# A nanobody against the C2 domain of DOCK7

The target is the C2 DOCK-type domain of mouse Dedicator of cytokinesis protein 7 (DOCK7). The site considered here spans several β-strands and neighbouring loops, with a mixture of aromatic, aliphatic and charged side chains. The binder is a nanobody of 119 residues.

Target sequence: RNLLYIYPQSLNFANRQGSARNITVKVQFMYGEDPSNAMPVIFGKSSCSEFSKEAYTAVVYHNRSPDFHEEIKVKLPATLTDHHHLLFTFYHVSCQQKQNTPLETPVGYTWIPMLQNGRLKTGQFCLPVSLEKPPQAYSVLSPEVPLPGMKWVDNHKGVFNVEVVAV

Starting nanobody: EVQLVESGGGLVQAGGSLRLSCAASGFTFDVLGMYWYRQAPGKQRVVVASIFPSGYAFYSNSVKGRFTISRDNAKNTVYLQMNSLKPEDTAVYYCARLEESGIFSRLHWGQGTQVTVSS

The predicted pose of the binder on its target:
């Protein structure tokens, strides 16, 4: 298996407290939890063969429950470990701010471990989304298991639909 | 420069069909996802269908089973075959593609074509 295709599909933030309504998703392929460990394995959207450490979906404006309809192509490492995972970071993007207003604000996090019982974890997922940065050592955990003290959108209900396909 | 030109819209009775076309120029067509969006009166633009270089296609739930997106890379054209049309499908339909650069993915839009479905 050499390639991973990631299809962010939809998000339901209707029951997220706050004003997140101009939404994009950052996708990273991680090794471990340090943000500097985003791997440069994501294909660009041009004919250029250069790899990126991240990809963003198109921003969906004025919609708390956007449909993304995106395709993100990833070159899989030859060897996968329990520290490899997909990280999804959701941002609210300010579209009208003037004079040094931040362009994006993180509003949620979720992830998919690449291995489950030694097998590549693929298929259709409906993931819960954390309101806070993932805890230390999150890469060995599943977001589907609620952790004490973490805050989750819509009381840990699945709110992010994504499909992962290995080729 | 990038250009997207939609055509094929018009007036059709409920239950009828239309085929929209989007002619693309000014970019490398076959390496980008292509999209159809629609905007009903007083509503925001929403995605209807998308097709990727891999050939994988997505549809919103409201059109799944009735609409088919396709692409012809030799003609730099994307199509939307719309069957079993309903009055709620009435909207301006826009062809779109993702920008190739920038921090965030942004959409480049065509001018739109009006589709009106009468009961």
């Amino acid at each position: 298996r050499n390639l991973l295709y990631i299809y962010p599909q939809s998000l339901n933030f209707a029951n997220r407290q706050g004003s997140a309504r101009n939404i994009t998703v950052k996708v990273q392929f991680m090794y471990g939890e340090d943000p500097s460990n985003a791997m440069p394995v994501i294909f660009g959207k041009s004919s250029c063969s250069e790899f990126s450490k991240e990809a963003y979906t198109a921003v969906v404006y004025h919609n708390r429950s956007p449909d993304f309809h995106e395709e993100i192509k990833v070159k899989l490492p030859a060897t996968l470990t329990d520290h490899h995972h997909l990280l999804f970071t959701f941002y609210h993007v300010s579209c009208q701010q003037k004079q040094n207003t931040p362009l994006e604000t993180p509003v949620g996090y979720t992830w998919i471990p690449m291995l489950q019982n030694g097998r590549l974890k693929t298929g259709q997922f409906c993931l819960p989304v954390s309101l806070e940065k993932p805890p230390q050592a999150y890469s060995v955990l599943s977001p589907e298991v609620p952790l004490p003290g973490m805050k989750w959108v819509d009381n840990h209900k699945g709110v992010f639909n994504v499909e992962v396909v290995a080729v | 420069e990038v250009q997207l030109v939609e055509s094929g819209g018009g007036l059709v009775q409920a239950g009828g069909s239309l085929r929209l076309s989007c002619a693309a120029s000014g970019f490398t067509f076959d390496v980008l996802g292509m999209y159809w969006y629609r905007q009903a009166p007083g509503k925001q633009r929403v995605v209807v269908a998308s097709i990727f270089p891999s050939g994988y296609a997505f549809y919103s739930n409201s059109v799944k089973g009735r609409f088919t997106i396709s692409r012809d890379n030799a003609k730099n054209t994307v199509y939307l075959q719309m069957n079993s049309l309903k009055p709620e499908d009435t909207a301006v339909y826009y062809c779109a593609r993702l920008e190739e650069s920038g921090i965030f993915s942004r959409l480049h839009w065509g001018q739109g074509t009006q589709v009106t479905v009468s009961s």

All structures and effects on binding described here come from a predictive model, not from laboratory measurement. Each candidate is built on, and compared with, the reference, meaning the best design so far. The first reference is the starting nanobody, which the model cannot place confidently on the target. Residues are numbered sequentially along each chain, without an antibody numbering scheme.

## 1. F104N/S105Y

The CDR3 pair F104N/S105Y comes out behind in the prediction. It shifts an aromatic ring one position along the loop and leaves a polar amide in its place. Neither design has a reliable pose, so contacts cannot explain the difference.

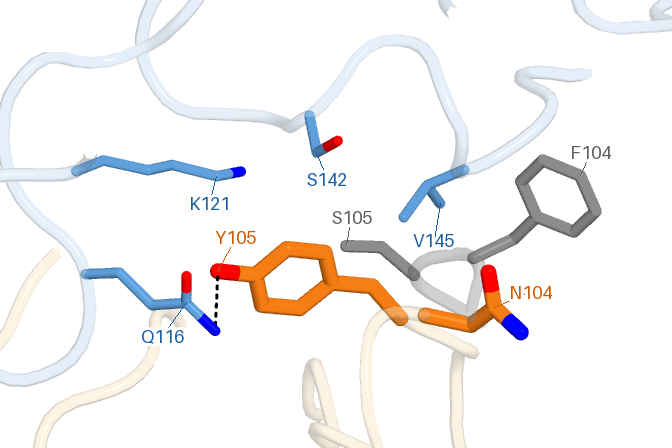
S105Y and F104N near target Q116, K121, S142 and V145, with the old binder laid onto the new pose, old side chains gray, new ones orange and target residues blue. Dashes in these pictures mark polar contacts in a single prediction; the text counts only contacts that most of the models share.

## 2. F58Q/S105E

With F58Q/S105E, the candidate is about level with the reference by the score. An amide replaces a ring in CDR2 and CDR3 gains an acid, but the placement remains uncertain. Neither swap is kept.

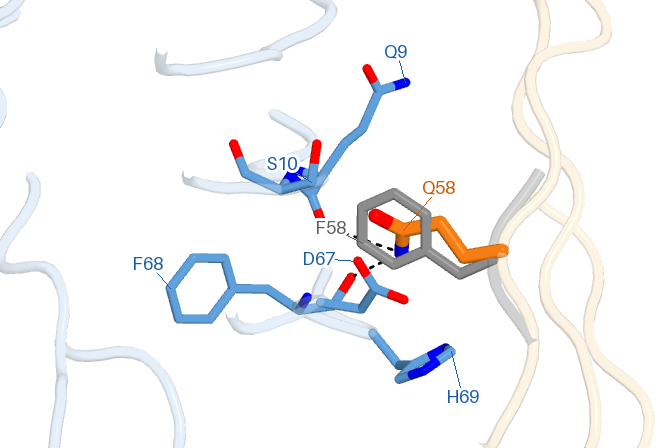
F58Q near target Q9, D67 and H69, with the old binder laid onto the new pose.

## 3. V31D/F104L/S105L

V31D/F104L/S105L is inferior by the score. It puts a negative charge in CDR1 and adjacent leucines in CDR3. Again there is no dependable pose to interpret, and the starting nanobody remains the reference.

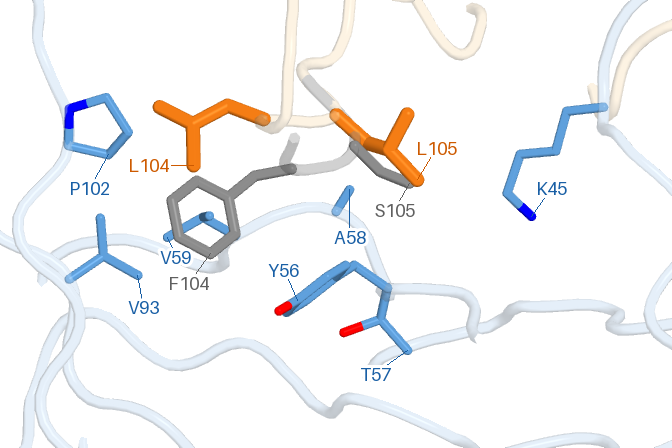
S105L and F104L beside target Y56, A58, V59 and P102.

## 4. V31D/Y56K

V31D/Y56K comes out ahead in the prediction and becomes the reference. The nanobody now has a confident placement, in which its K56, in CDR2, lies against target Y7 and forms a salt bridge with target E163. Lysine suits this pair of strand residues, offering methylene groups to the ring and a positive tip to the acid.

Binder D31 makes no consistent contact and was also present in candidate 3. K56 is therefore the likelier contributor, although it is not tested alone.

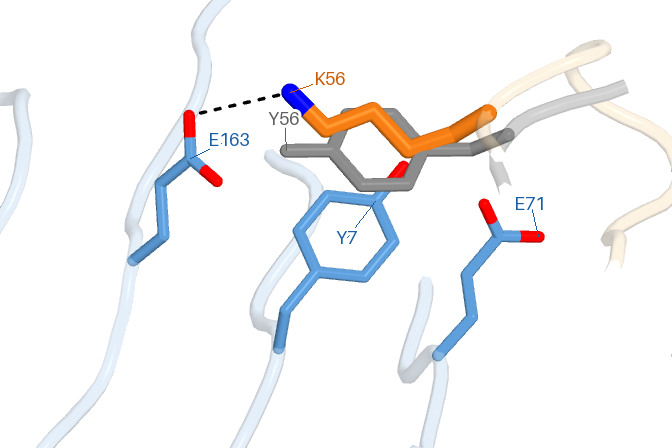
Y56K beside target Y7, E71 and E163.

## 5. L98I/S105L/L107Y

The CDR3 swaps L98I/S105L/L107Y fall far behind in the prediction. In the reference, binder L98 rests on target K45, and binder L107 grazes target A58. Binder S105 lies against A58 too, and hydrogen-bonds to the backbone of target Y56. The candidate has no reliable pose. Leucine cannot supply the serine's hydroxyl, which is one plausible cause among the three changes.

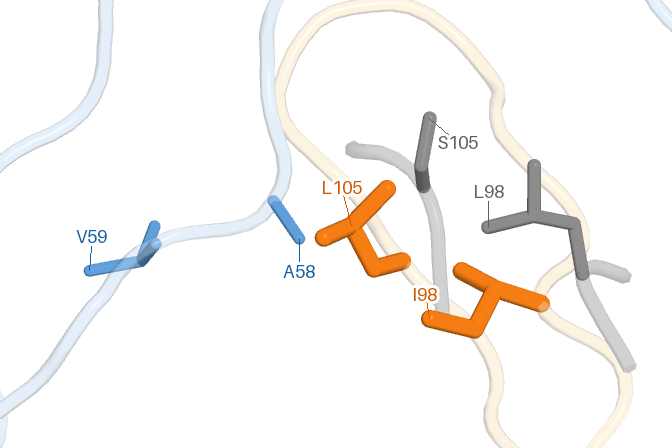
S105L and L98I near target A58 and V59, with the old binder laid onto the new pose.

## 6. S50Y/F52Y/L107I

By the score, S50Y/F52Y/L107I is far inferior. Beforehand, binder S50 hydrogen-bonds to target H69, binder F52 covers the target loop H69, E70 and E71, and binder L107 is peripheral. Afterwards, the model cannot settle on a placement. A tyrosine probably does not fit where serine sat so close to the histidine, and the added hydroxyl at position 52 may crowd the same loop.

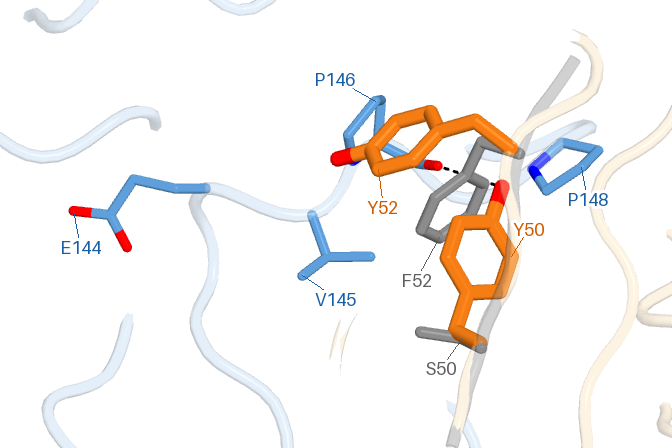
F52Y and S50Y near target E144, V145 and P146, with the old binder laid onto the new pose.

## 7. F58Y/I103G/F104S

F58Y/I103G/F104S comes out far behind the reference in the prediction. Binder F58 had touched target Y7, Q9 and H69. Binder I103 and F104 had both leaned on target Y56, with F104 also reaching target V59 and P102. Glycine and serine remove much of that nonpolar surface and may loosen CDR3, which could explain why the pose becomes uncertain.

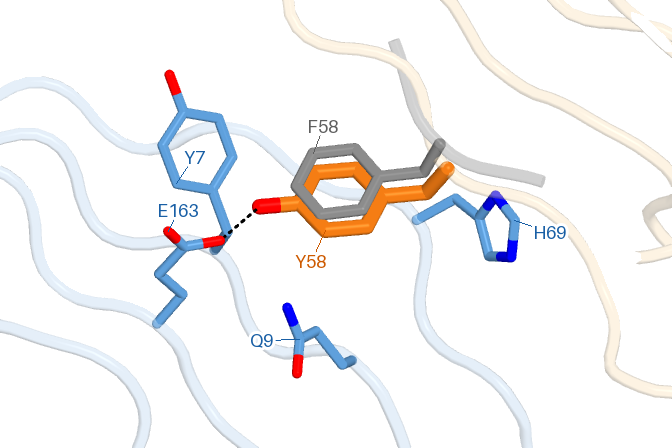
F58Y beside target Y7, Q9, H69 and E163.

## 8. F52K/P53K/S54L

Three consecutive CDR2 swaps, F52K/P53K/S54L, give a candidate far inferior by the score. They remove the ring covering target H69 to E71, a proline that skims target E71, and a serine that hydrogen-bonds to target Y7 and E71. No dependable pose remains. Lysines might seem suited to an acidic loop, but charge apparently cannot replace the lost shape and hydrogen bonds.

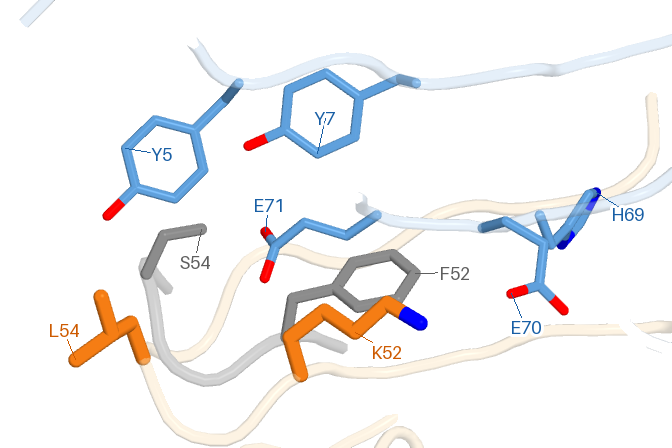
F52K and S54L beside target Y7, H69, E70 and E71.

## 9. Y35L/F52Y/F104R

The prediction puts Y35L/F52Y/F104R far behind. In the reference, binder Y35 lies against target H69 and hydrogen-bonds to its backbone, a bond that a leucine side chain cannot make. The other swaps alter the ring over that loop and put a charge where binder F104 met largely nonpolar surface. The pose becomes uncertain, and any of the three could be responsible.

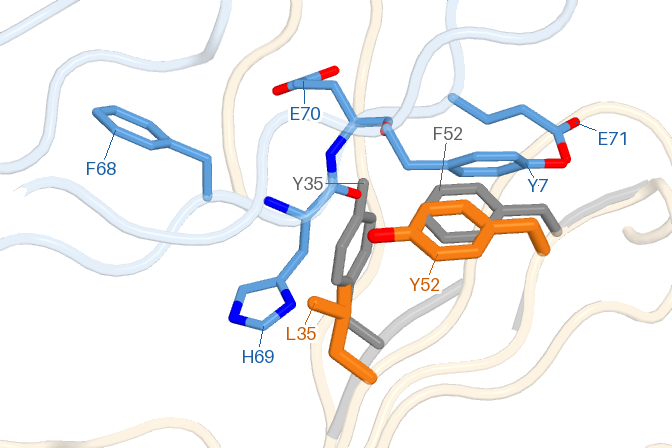
F52Y and Y35L beside target F68, H69, E70 and E71.

## 10. L32Y/L98I/F104I

L32Y/L98I/F104I comes out about even in the prediction. Binder Y32 rests on target K45, which leucine only brushed, and binder D31 joins it there. Binder residue 98 shifts from K45 to target A58, while residue 104 leaves target Y56, V59 and P102 for target V93 and L103. Gains and losses may cancel, and candidate 4 stays the reference.

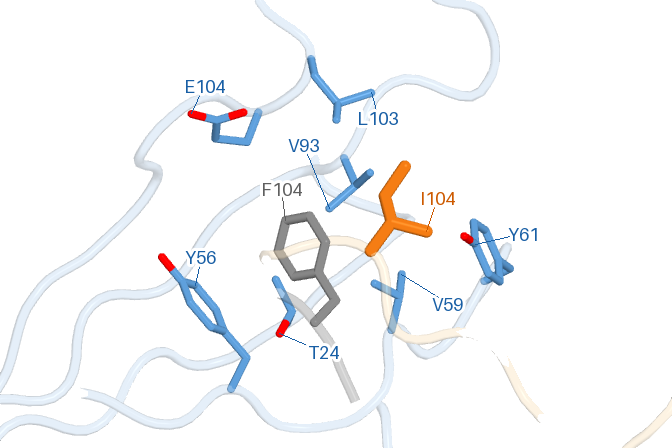
F104I among target Y56, V59, V93 and L103.

## 11. K56R/E100Y/L107Y

K56R/E100Y/L107Y is far superior by the score, and all three swaps are carried forward. Binder R56 keeps the lysine's contact with target Y7 and its salt bridge to target E163. Binder residue 107 still only grazes target A58.

The largest change in contacts is at binder position 100. Glutamate had scarcely reached target S46, whereas tyrosine lies against target K45, A58 and E70 and hydrogen-bonds to E70. Nearby, binder I103 gains contact with target T24. Replacing an acid near E70 with a ring that can donate a hydrogen bond is the likeliest explanation, although no variant isolates it.

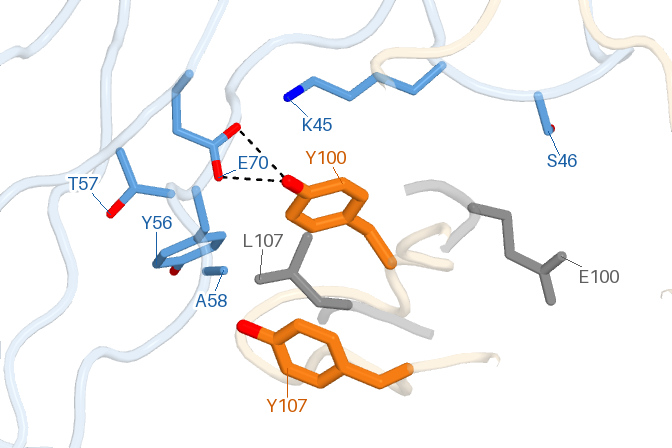
E100Y and L107Y beside target K45, S46, A58 and E70.

## 12. I103K/Y107F

Against the new reference, I103K/Y107F lands far behind in the prediction. Binder I103 had nestled among target T24, Y56, V93 and E104. Lysine keeps Y56 and forms a salt bridge with E104, but gives up T24 and V93. Binder Y100 also loses target A58 and its hydrogen bond to target E70.

Binder F107 sits more fully on A58, and binder D31 and Q44 gain hydrogen bonds to the target backbone. These additions seem to be worth less than the lost CDR3 fit.

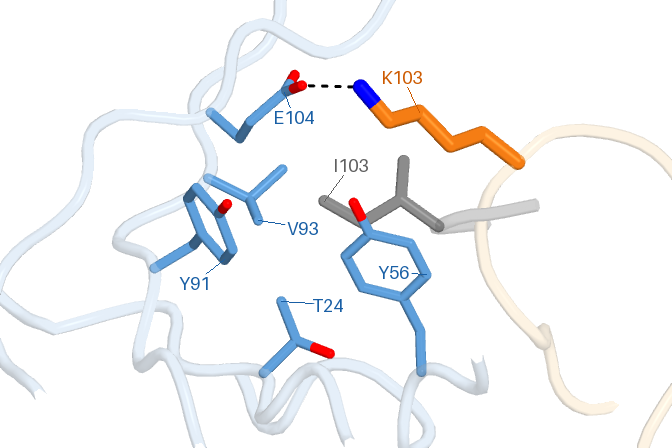
I103K among target T24, Y56, Y91, V93 and E104.

## 13. R56N/F58W

R56N/F58W proves far inferior by the score. Binder N56 stays on target Y7 and hydrogen-bonds to it, but the short, neutral side chain forfeits the salt bridge to target E163. Binder W58 touches target Q9 and H69, where phenylalanine touched Y7 and H69. Despite some new contacts elsewhere, binder V47 and S50 both lose H69, suggesting that the larger ring disturbs the fit around the histidine.

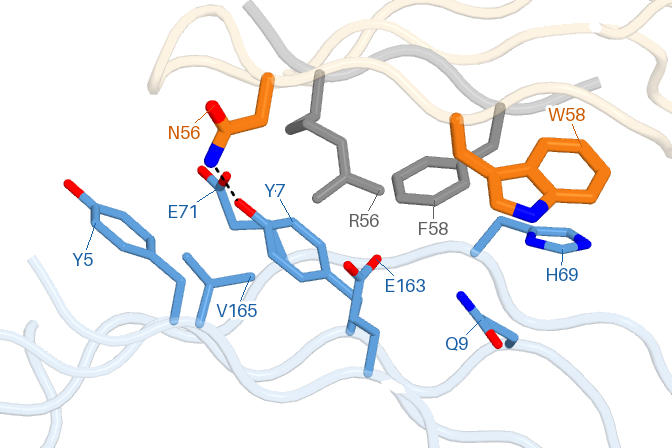
R56N and F58W beside target Y7, Q9, H69 and E163.

## 14. S50T/F58E/G102A

The candidate carrying S50T/F58E/G102A comes out behind in the prediction. Binder T50 hardly reaches target H69 and lacks the serine's hydrogen bond, while binder E58 loses H69 and only skims target Y7. Binder A102, like the glycine, just brushes target Y56. Binder D31 gains loop contacts, but Y100 and I103 each shed some of theirs. Thinner packing around H69 and along CDR3 plausibly accounts for the decline.

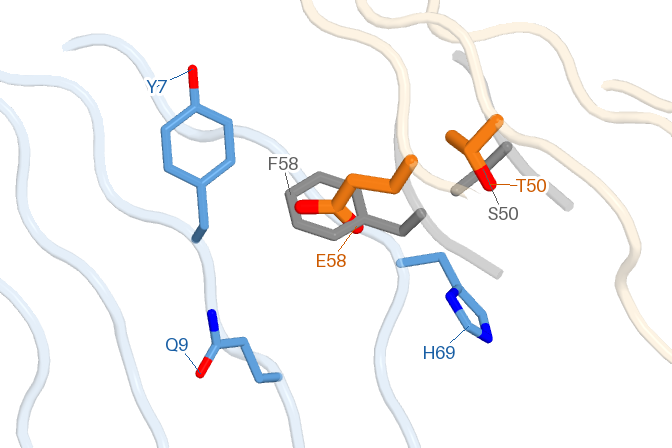
F58E and S50T beside target Y7, Q9 and H69.

## 15. R56H/F104I/S105F

By the score, R56H/F104I/S105F is far inferior to the reference. Binder H56 retains target Y7 but not the salt bridge to target E163. Binder residue 104 moves from target L103 to P102, and binder F105 spreads over target Y56 to V59, where serine touched only A58. The broader contact does not rescue the candidate. As in candidate 13, the missing positive charge is a reasonable suspect.

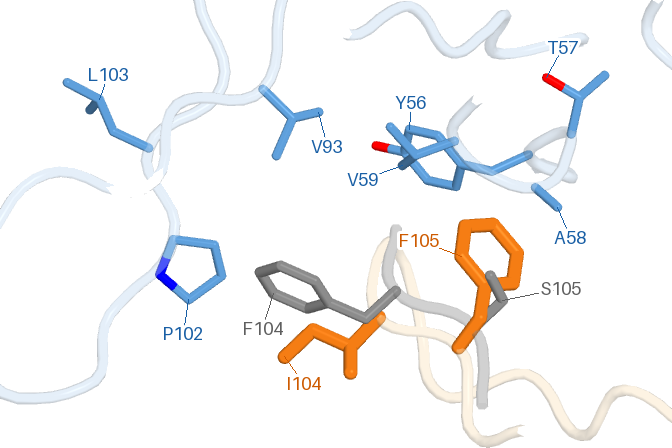
S105F and F104I beside target Y56, A58, V59, P102 and L103.

## 16. S50T/S54H/G102L

S50T/S54H/G102L finishes far behind in the prediction, with no trustworthy pose. All three swaps enlarge small binder residues: S50 had hydrogen-bonded to target H69, S54 had done so to target Y7 and E71, and G102 had grazed target Y56. Candidate 14 kept a pose with T50, so crowding from the histidine or the leucine seems the more likely cause.

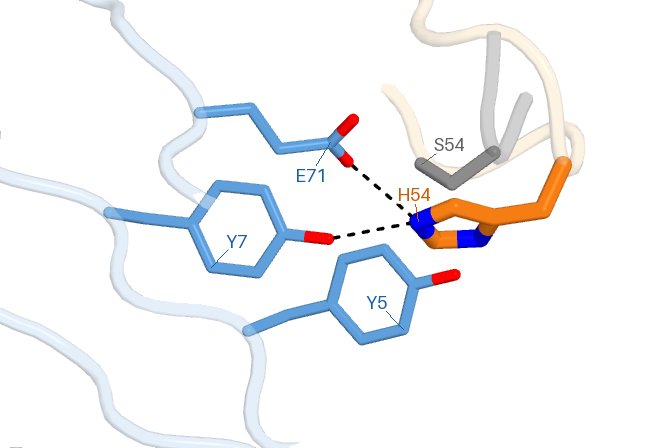
S54H beside target Y5, Y7 and E71.

## 17. D31S/L32Y/L98I

D31S/L32Y/L98I comes out ahead in the prediction and becomes the reference. Binder Y32 lies against target K45 and binder I98 against target A58, where the leucines made only glancing contact. A tyrosine ring offers a broad face to the lysine's long chain. Binder S31, like the aspartate, scarcely touches K45.

L32Y/L98I also appeared in candidate 10 without a net gain. The third swap and the reference both differ here, so the credit cannot be assigned.

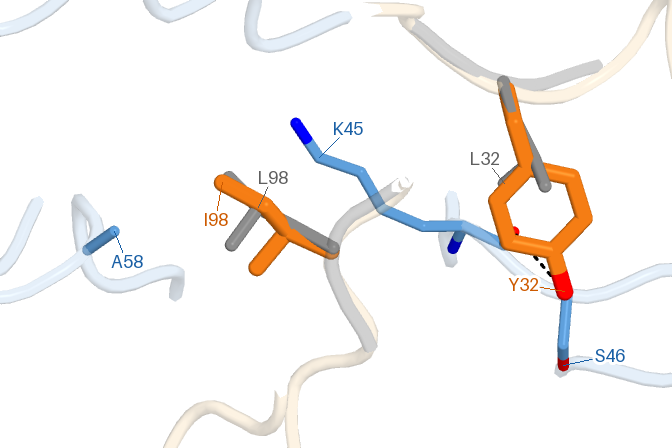
L32Y and L98I beside target K45, S46 and A58.

## 18. P53R/G102Y

The pair P53R/G102Y is inferior by the score. Both original residues were at the margin of contact. Binder R53 now rests on target K45 and hydrogen-bonds to the backbone of target G44 and S46, while binder Y102 bonds to target E104. Alongside other gains, however, binder Y35 loses its packing on target H69, binder S54 its bond to target Y7, and binder I103 its contact with target Y91. The new peripheral contacts appear to come at the centre's expense.

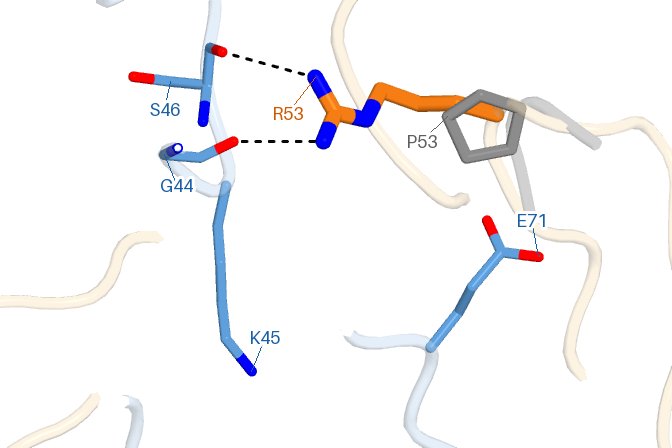
P53R beside target G44, K45, S46 and E71.

## 19. F52H/P53Y

F52H/P53Y comes out far behind in the prediction. Binder H52 keeps target E70 and E71, but trades packing on target H69 for a hydrogen bond to its backbone. Binder Y53 reaches target K73, where proline had skimmed E71, and binder S31 gains loop contacts. Meanwhile binder Y35 loses H69 entirely and binder S50 no longer presses against it. The new histidine may displace Y35 from the target backbone, although the loss of proline could also reshape CDR2.

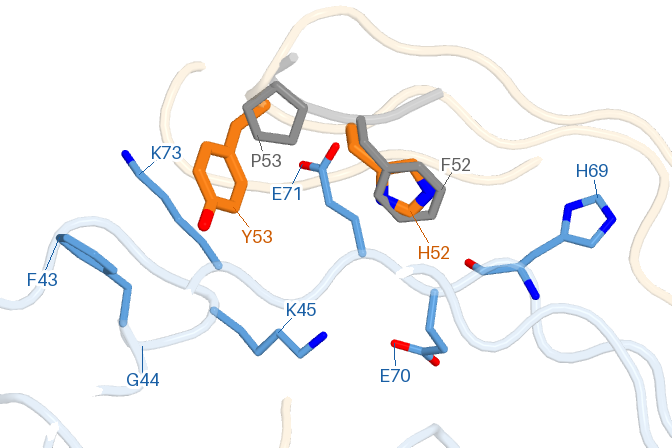
F52H and P53Y beside target H69, E70, E71 and K73.

## What the target asks of a binder

Candidate 17 is the best design overall, far superior to the start by the score. Relative to the start, it carries V31S/L32Y/Y56R/L98I/E100Y/L107Y, and its interface is predicted with confidence.

Final nanobody: EVQLVESGGGLVQAGGSLRLSCAASGFTFDSYGMYWYRQAPGKQRVVVASIFPSGRAFYSNSVKGRFTISRDNAKNTVYLQMNSLKPEDTAVYYCARIEYSGIFSRYHWGQGTQVTVSS

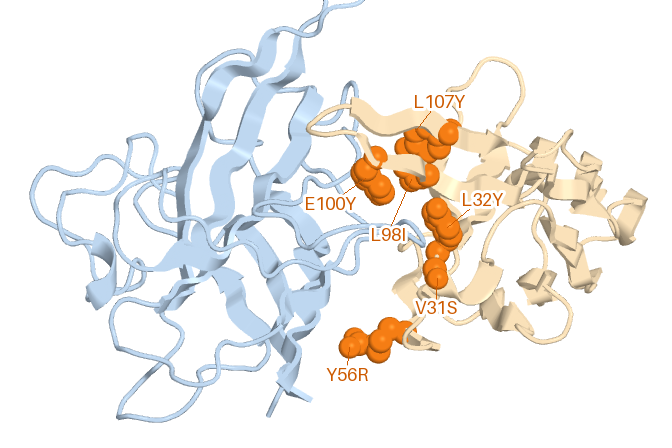
The whole final complex, with the target pale blue, the binder pale orange and side chains that differ from the start shown as orange spheres.

Because the swaps came in groups, preferences at single positions are inferences. The predictions favor a close fit around target H69, supplied by binder Y35, framework V47, a small S50 and the nonpolar ring of F52. Beside this, they favor a serine at binder position 54 to link target Y7 and E71, a phenylalanine at 58 against Y7, and a long, positive side chain at 56 that lies on Y7 and pairs with target E163.

In CDR3, the favored residues are a tyrosine at 100 that hydrogen-bonds to target E70, and an isoleucine at 103 among target T24, Y56, Y91, V93 and E104. Binder I98 and S105 on target A58, and binder Y32 on target K45, complete the interface.

The predictions argue against enlarging binder S50 or S54, replacing F52, removing the charge at 56 or introducing one at 103. They also disfavor extra contacts at the rim when these cost the fit around target H69.